# Reshaping a minibinder for bleomycin resistance protein

Our target is a bacterial bleomycin resistance protein: MFESVAPIIAVRDLDAALARYRRLGFATRAYDGPERYGFADRDSVSLHLTEWAGHDPLSTAASVYLYVADADAVHASWRGAVEGRLDEPRDTPWGLREFAYVDPDGTLHRVGSPLSR

We start from this minibinder: GKKIVDLFTLVIKDDGTKTYYISAVLEDDDGNYSYPEKVVTIDDDDENEEEILILAIKEFKEALKKLQ

In silico complex, binder last:
Amino acid sequence: MFESVAPIIAVRDLDAALARYRRLGFATRAYDGPERYGFADRDSVSLHLTEWAGHDPLSTAASVYLYVADADAVHASWRGAVEGRLDEPRDTPWGLREFAYVDPDGTLHRVGSPLSR
Amino acid sequence: GKKIVDLFTLVIKDDGTKTYYISAVLEDDDGNYSYPEKVVTIDDDDENEEEILILAIKEFKEALKKLQ
Repeated sequence: MFESVAPIIAVRDLDAALARYRRLGFATRAYDGPERYGFADRDSVSLHLTEWAGHDPLSTAASVYLYVADADAVHASWRGAVEGRLDEPRDTPWGLREFAYVDPDGTLHRVGSPLSR
Repeated sequence: GKKIVDLFTLVIKDDGTKTYYISAVLEDDDGNYSYPEKVVTIDDDDENEEEILILAIKEFKEALKKLQ
């Protein structure tokens, strides 16, 4: 039985990344041991963070797609809360209202919800 | 060298165990992809489950560095 999948996102500074995911509304914690590893959880979504000193934000392809109930509400909660590029929500031809957020580590977060009236 | 395009875990639970598939997608200078993987199976009730997983991820990262 498939149990779960978790992206492992490379970050340059674990403490900064955990604080940023907390501001994005995730429950965060660092592994209680010597390895620089962290966890960010929100609802049924689980992300892992691994500190990687050689990580290049400009050459990463790291990305996640987050399906949410209300992309506009998520966008409003993220506006002004984090650094990086936060794009405005738009309606797409494939039936979703979505926006993109690229954080300082270069990770692309697409956030989408079903189109509604 | 090779660069890391993606890194993730997939967890499969079966009969009192969890199997972690720690997977990477690598791209070489020619644009060819490879898919190295490390597999670890841990008992559901192992109190050291997280430590075992994170050590496996650490070892996998060290192996990936040798490919870059």

However plausible they look, the structures and binding effects here are predictions, never measurements.

## 1. E51D

Our first candidate makes the replacement E51D in the binder's helix, where glutamate only grazes target Y31. According to the structural model, this increases binding. Aspartate rests against Y31 and hydrogen-bonds to it, probably because the shorter side chain positions its carboxylate better. This becomes the template, our best design so far and the basis for further replacements.

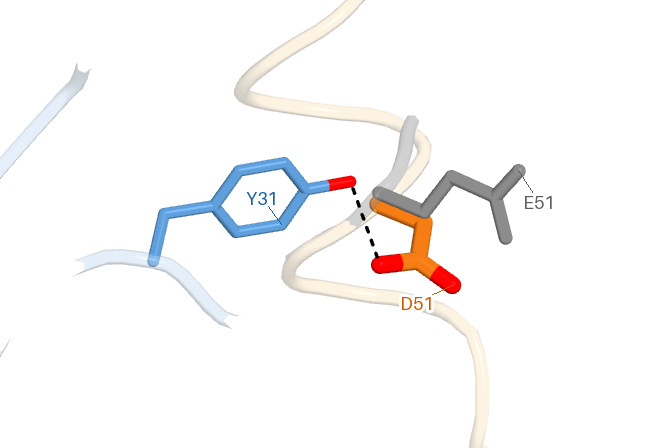
E51D beside target Y31, with the old side chain gray, the new one orange and target residues blue. Throughout, dashed lines are the polar contacts of just the one model drawn; some don't hold up in repeat predictions, and the text doesn't count them.

## 2. L7M and K13R

On the binder's first strand, L7 pairs through its backbone with target I8, while K13 pairs with target M1 and touches E3. Think of L7M with K13R as a predicted upgrade to binding. M7 keeps leucine's contacts. R13 adds contact with target M1 and a salt bridge to E3, a plausible but unisolated source of the gain. Binder V5 also gains a backbone bond to target A61. Both replacements stay.

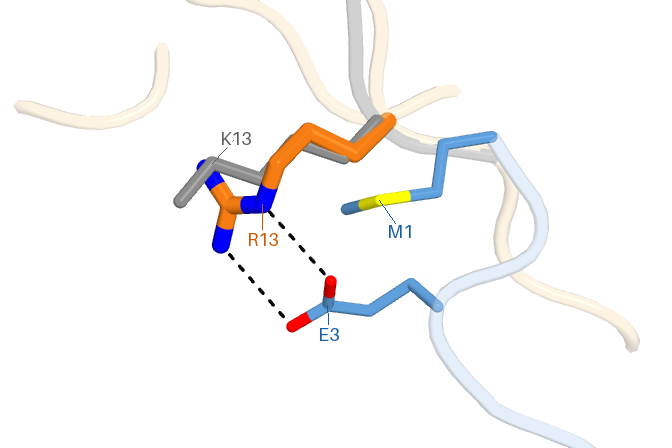
K13R beside target M1 and E3.

## 3. I54V

Consider I54V, where the binder's helix lies against target Y31, E35 and Y37. Relative to the template, predicted affinity is essentially unchanged. Valine reaches the same residues, so isoleucine's extra carbon seems dispensable. We keep the template.

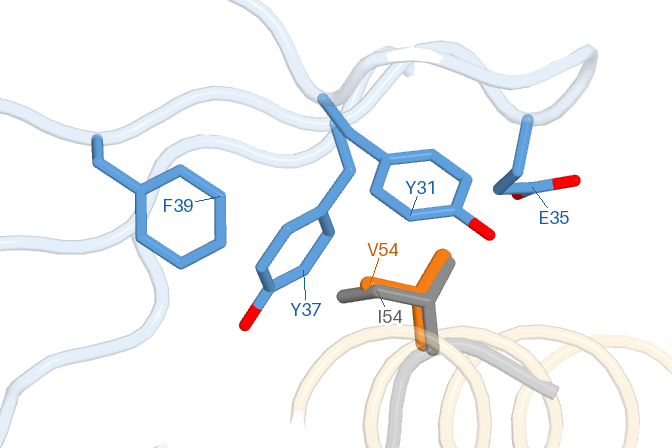
I54V among target Y31, E35, Y37 and F39.

## 4. K61A

From the binder's helix, K61 forms a salt bridge with target E35, hydrogen-bonds to T50 and the E51 backbone, and leans on W52. According to the model, K61A decreases binding. Alanine holds none of these contacts, and new ones elsewhere on the helix apparently cannot replace lysine's reach and charge. K61 stays.

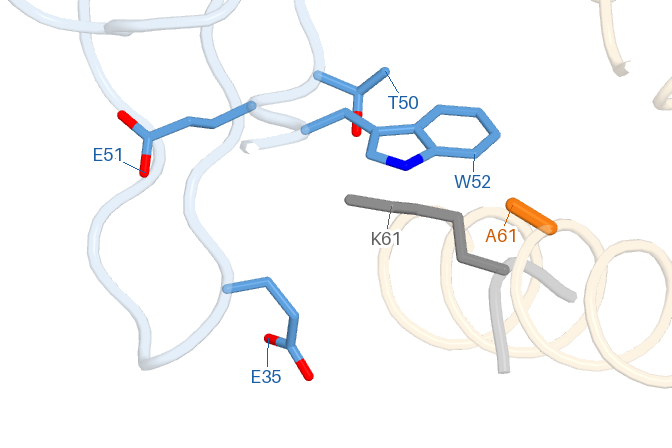
K61A with target E35, T50, E51 and W52.

## 5. V11Y and I57H

Binder V11 pairs with the backbone of target E3 and S4, and helix residue I57 touches target Y37. Think of V11Y with I57H as a large downgrade to predicted binding. H57 gains contact with target I8 and a hydrogen bond to T50, but Y11 loses the bond to S4, and binder R13 lets go of target M1. The bulky ring may disturb strand pairing, though histidine could share the blame. We keep neither.

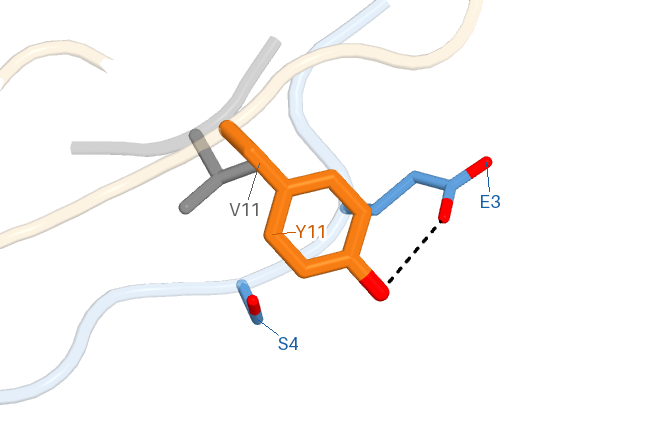
V11Y beside target E3 and S4.

## 6. R13H and I57L

Consider R13H with I57L, replacing the arginine that holds target M1 and E3 and the isoleucine against target Y37. Predicted affinity falls sharply. The model cannot place this candidate reliably, so we have no new contacts to read. Histidine, shorter and mostly uncharged, may fail to sustain the salt bridge, but leucine could matter too. The template stands.

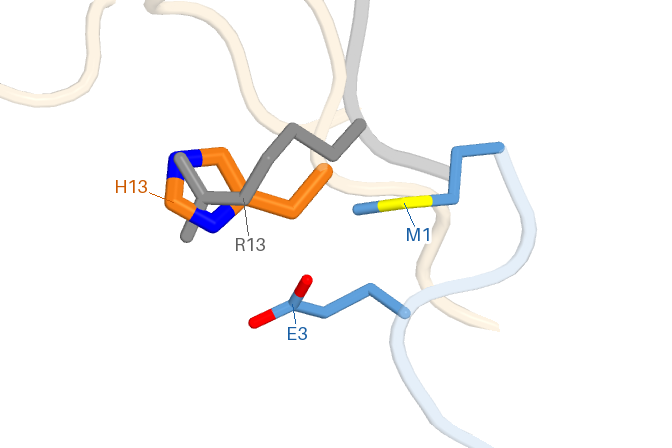
R13H near target M1 and E3, with the variant laid onto the earlier design's pose.

## 7. F8V

On the binder's first strand, F8 lightly brushes target V5 through I8. According to the model, F8V greatly decreases binding. Valine brushes the same residues, so the contacts do not explain the loss. Perhaps the ring fills space or supports the binder's fold. We keep F8.

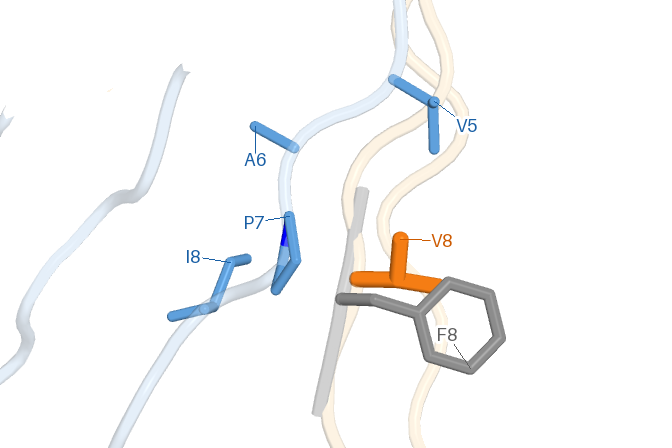
F8V alongside target V5, A6, P7 and I8.

## 8. V5I and K65E

Binder V5 touches target A61 and pairs with its backbone, while helix residue K65 lies against target W52. Think of V5I with K65E as neutral for predicted binding. Those contacts persist, and hydrogen bonds appear from I5's backbone to target T60 and from E65 to target W52. Extra bonds need not pay, perhaps because water already satisfies these groups. Neither replacement is kept.

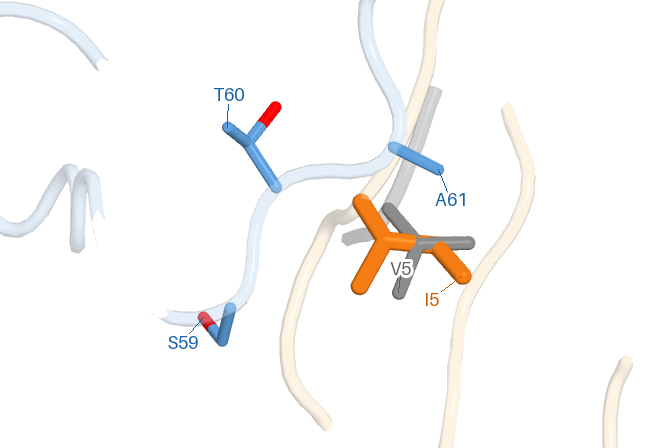
V5I near target S59, T60 and A61.

## 9. V11F and D51I

Consider V11F with D51I, changing the valine paired with target E3 and S4 and the aspartate bonded to target Y31. Predicted affinity is much lower. I51 cannot make that hydrogen bond. F11 keeps its backbone bonds, yet binder R13 again releases target M1, as it did alongside Y11. This suggests that a ring at position 11 unsettles the strand's end, although neither candidate isolates it. We discard both replacements.

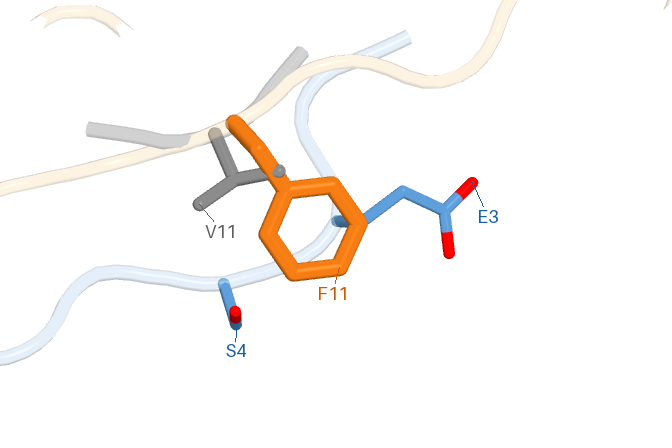
V11F beside target E3 and S4.

## 10. I12Y and D51V

On the binder's strand, I12 touches target F2, and on its helix D51 bonds to target Y31. According to the model, I12Y with D51V leaves binding about the same. V51 gives up the hydrogen bond, while Y12 keeps F2 and gains one to the target's M1 backbone. The salt bridge to target E35 also passes from binder K61 to K58. Gains and losses may cancel, and the template stands.

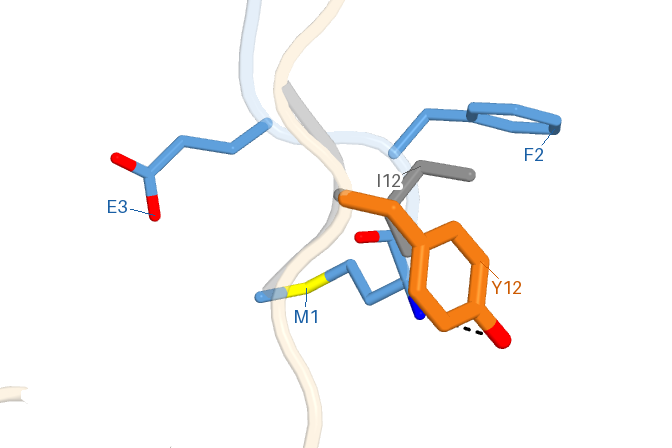
I12Y with target M1, F2 and E3.

## 11. D6F, I22E, L53D and L64A

These binder positions touch the target only faintly: D6 at A61 and A62, I22 at I8, L53 at H48, and L64 at W52. Think of the set as a large predicted downgrade. No dependable bound arrangement emerges. Putting charges in place of hydrophobic I22 and L53 may destabilize the binder's core, but we cannot single out a cause. Nothing is carried forward.

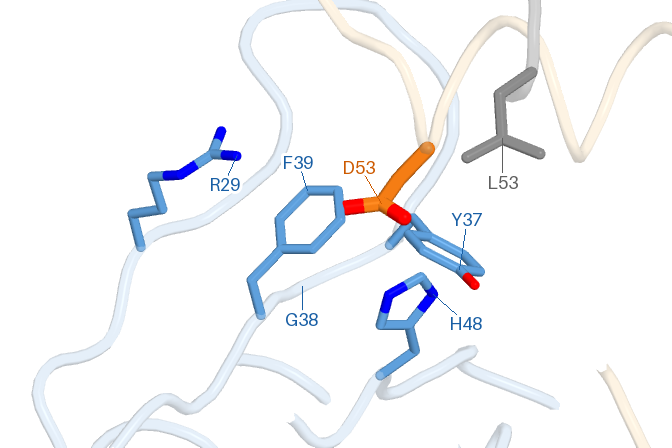
L53D near target R29, Y37, G38, F39 and H48, with the variant laid onto the earlier design's pose.

## 12. K3R

Consider K3R, at the start of the binder's first strand, where lysine skims target S59. Predicted affinity rises. Arginine lightly reaches target T60 and A61 as well. Elsewhere, binder M7 gains contact with target W52 and K61 with T50, while binder V5 loses its bond to A61. The broader guanidinium group may suit this target loop, though such light contacts explain little. R3 joins the template.

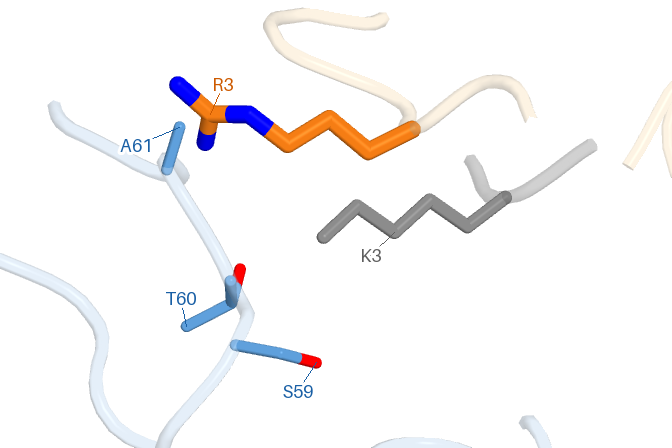
K3R beside target S59, T60 and A61.

## 13. V11T

We return to binder V11, paired with target E3 and S4. According to the model, V11T leaves binding about unchanged. Threonine preserves the contacts, suggesting that a small, branched shape matters more here than being nonpolar. V11 stays.

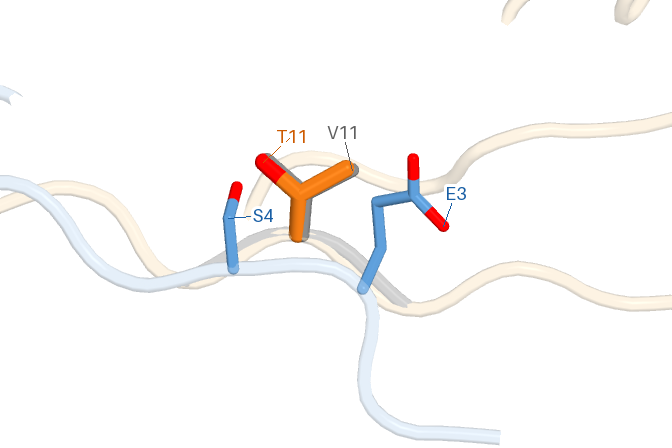
V11T beside target E3 and S4.

## 14. I4F and R13E

Binder I4 rests against target W52, and R13 holds target M1 and E3. Think of I4F with R13E as a major downgrade in predicted binding. F4 still meets W52, but E13 loses M1 and puts a negative charge next to target E3. Repulsion is the likely problem, though F4 is not tested alone. We keep the template.

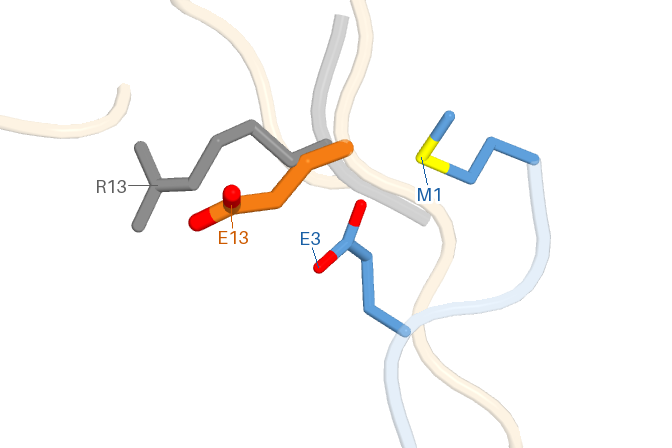
R13E near target M1 and E3.

## 15. R3N, F8Y, L10V and I22E

Consider this set of light contacts: binder R3 with target S59 through A61, F8 with V5 through I8, L10 with S4 and V5, and I22 with I8. With all four replaced, predicted affinity drops steeply. V10 sits more firmly against target F2 and V5, but N3 reaches only S59, Y8 loses V5, and binder M7 leaves target W52. I22E again appears in a large loss, hinting at damage to the fold without proving it. None is kept.

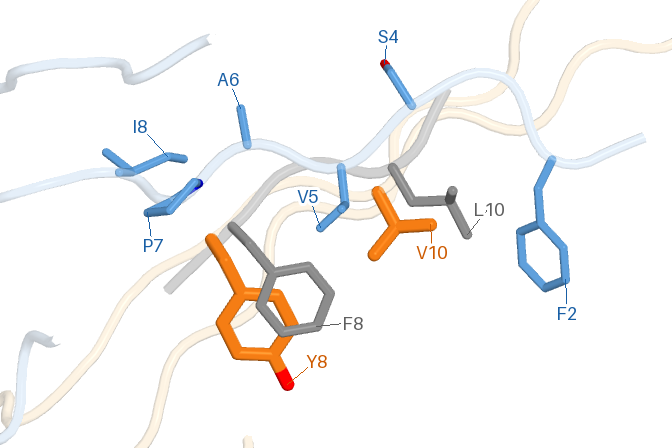
F8Y and L10V along target F2 and S4 through I8.

## 16. L10K

Binder L10 just reaches target S4 and V5. According to the model, L10K decreases binding. Lysine makes the same light contacts, so they offer no explanation. Its charge may sit poorly near the target's nonpolar V5. L10 remains.

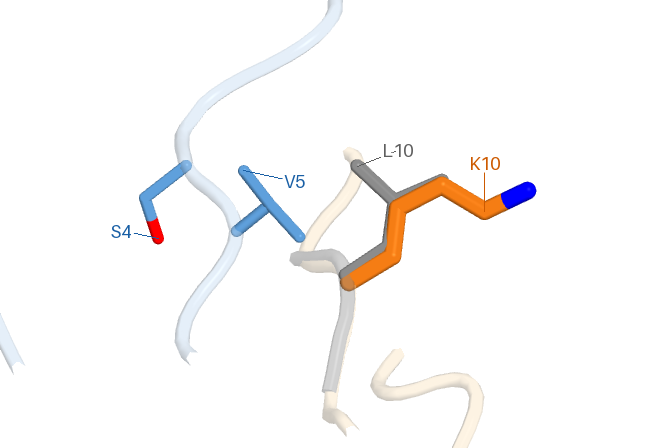
L10K beside target S4 and V5.

## 17. D6Q and F8W

Binder D6 has no lasting target contact in this template, and F8 brushes target V5 through I8. Think of D6Q with F8W as a predicted upgrade. Q6 just reaches target S63, and W8 brushes the same stretch as before. A larger ring may fill the space better, consistent with the loss on shrinking to valine, but glutamine could contribute too. Both enter the template.

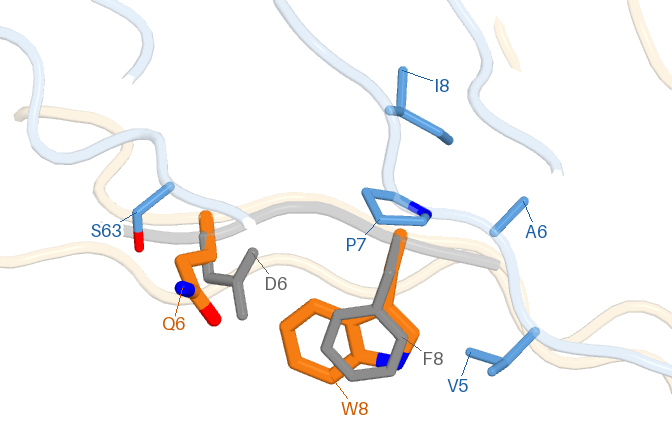
F8W and D6Q with target V5 through I8 and S63.

## 18. D14E and E27V

Consider D14E with E27V, on the binder's first and second strands, where neither residue steadily contacts the target. Predicted affinity is about level. The new side chains also stay clear, which probably explains it, although binder R3 loses a hydrogen bond to the target's S59 backbone. We keep the template.

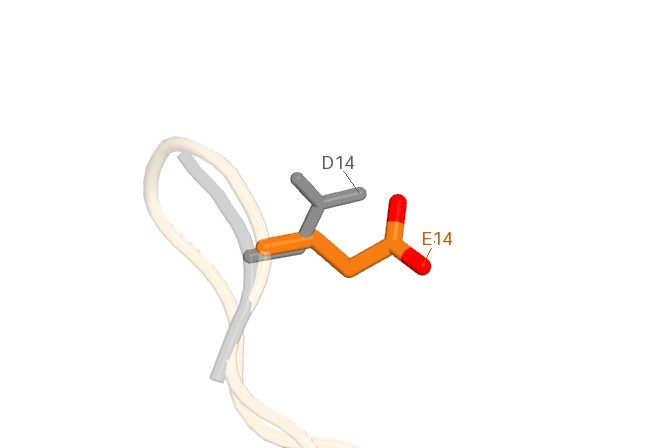
D14E, with no target residue close enough to be drawn.

## 19. T9V, I12E, E47P and I54V

Binder T9 pairs with the backbone of target A6, I12 touches F2, and I54 meets Y31, E35 and Y37. Binder loop residue E47 makes no steady contact. According to the model, these replacements together increase binding. V9 keeps the pairing and adds contact with target I8, while binder W8 and L10 settle against target V5, and L10 against F2. E12 and V54 keep their partners, and P47 stays clear. Closer nonpolar contact along the strand is a plausible reason, though no replacement can claim the credit. All are carried forward.

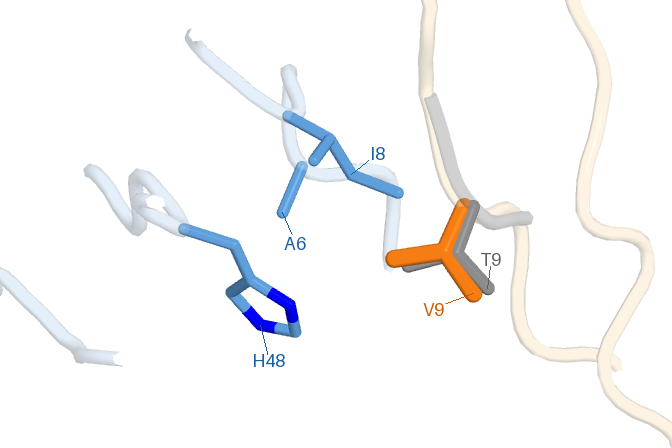
T9V near target A6, I8 and H48.

## What this target wants

That last candidate is our best overall, with a confidently modelled interface and far better predicted binding than the start: GKRIVQMWVLVERDDGTKTYYISAVLEDDDGNYSYPEKVVTIDDDDPNEEDILVLAIKEFKEALKKLQ

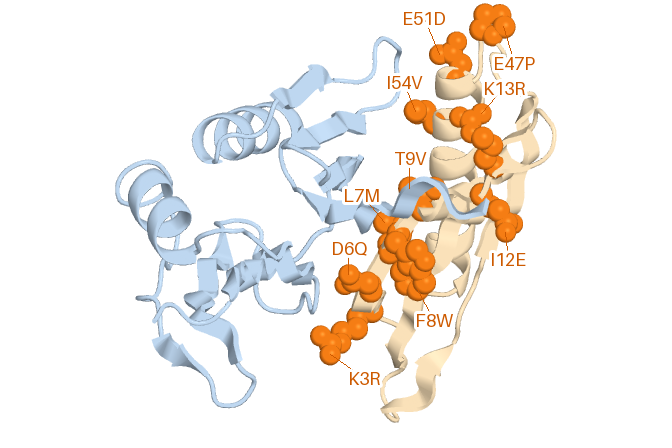
The whole final complex, with the target pale blue, the binder pale orange and side chains that differ from the start as orange spheres.

The predictions favor a binder strand whose backbone pairs with target M1 through I8, using binder positions 7, 9, 11 and 13. They favor a large aromatic at 8, nonpolar side chains at 9 and 10, valine or threonine at 11, and arginine at 13, facing target E3. Arginine is also preferred at 3, beside the target's S59 loop.

On the binder's helix, they favor aspartate at 51 for target Y31, isoleucine or valine at 54, and lysine at 61 to reach target E35, T50 and E51. Untested binder E50 forms a salt bridge with target R29. Binder I57 stays against target Y37, and I4, L64 and K65 gather around target W52.

The predictions argue against shrinking binder positions 8 or 61, or placing lysine at 10. Less certainly, since these came in combinations, they disfavor rings at 11, losing the positive charge at 13, replacing I57, and putting acids at 22 or 53.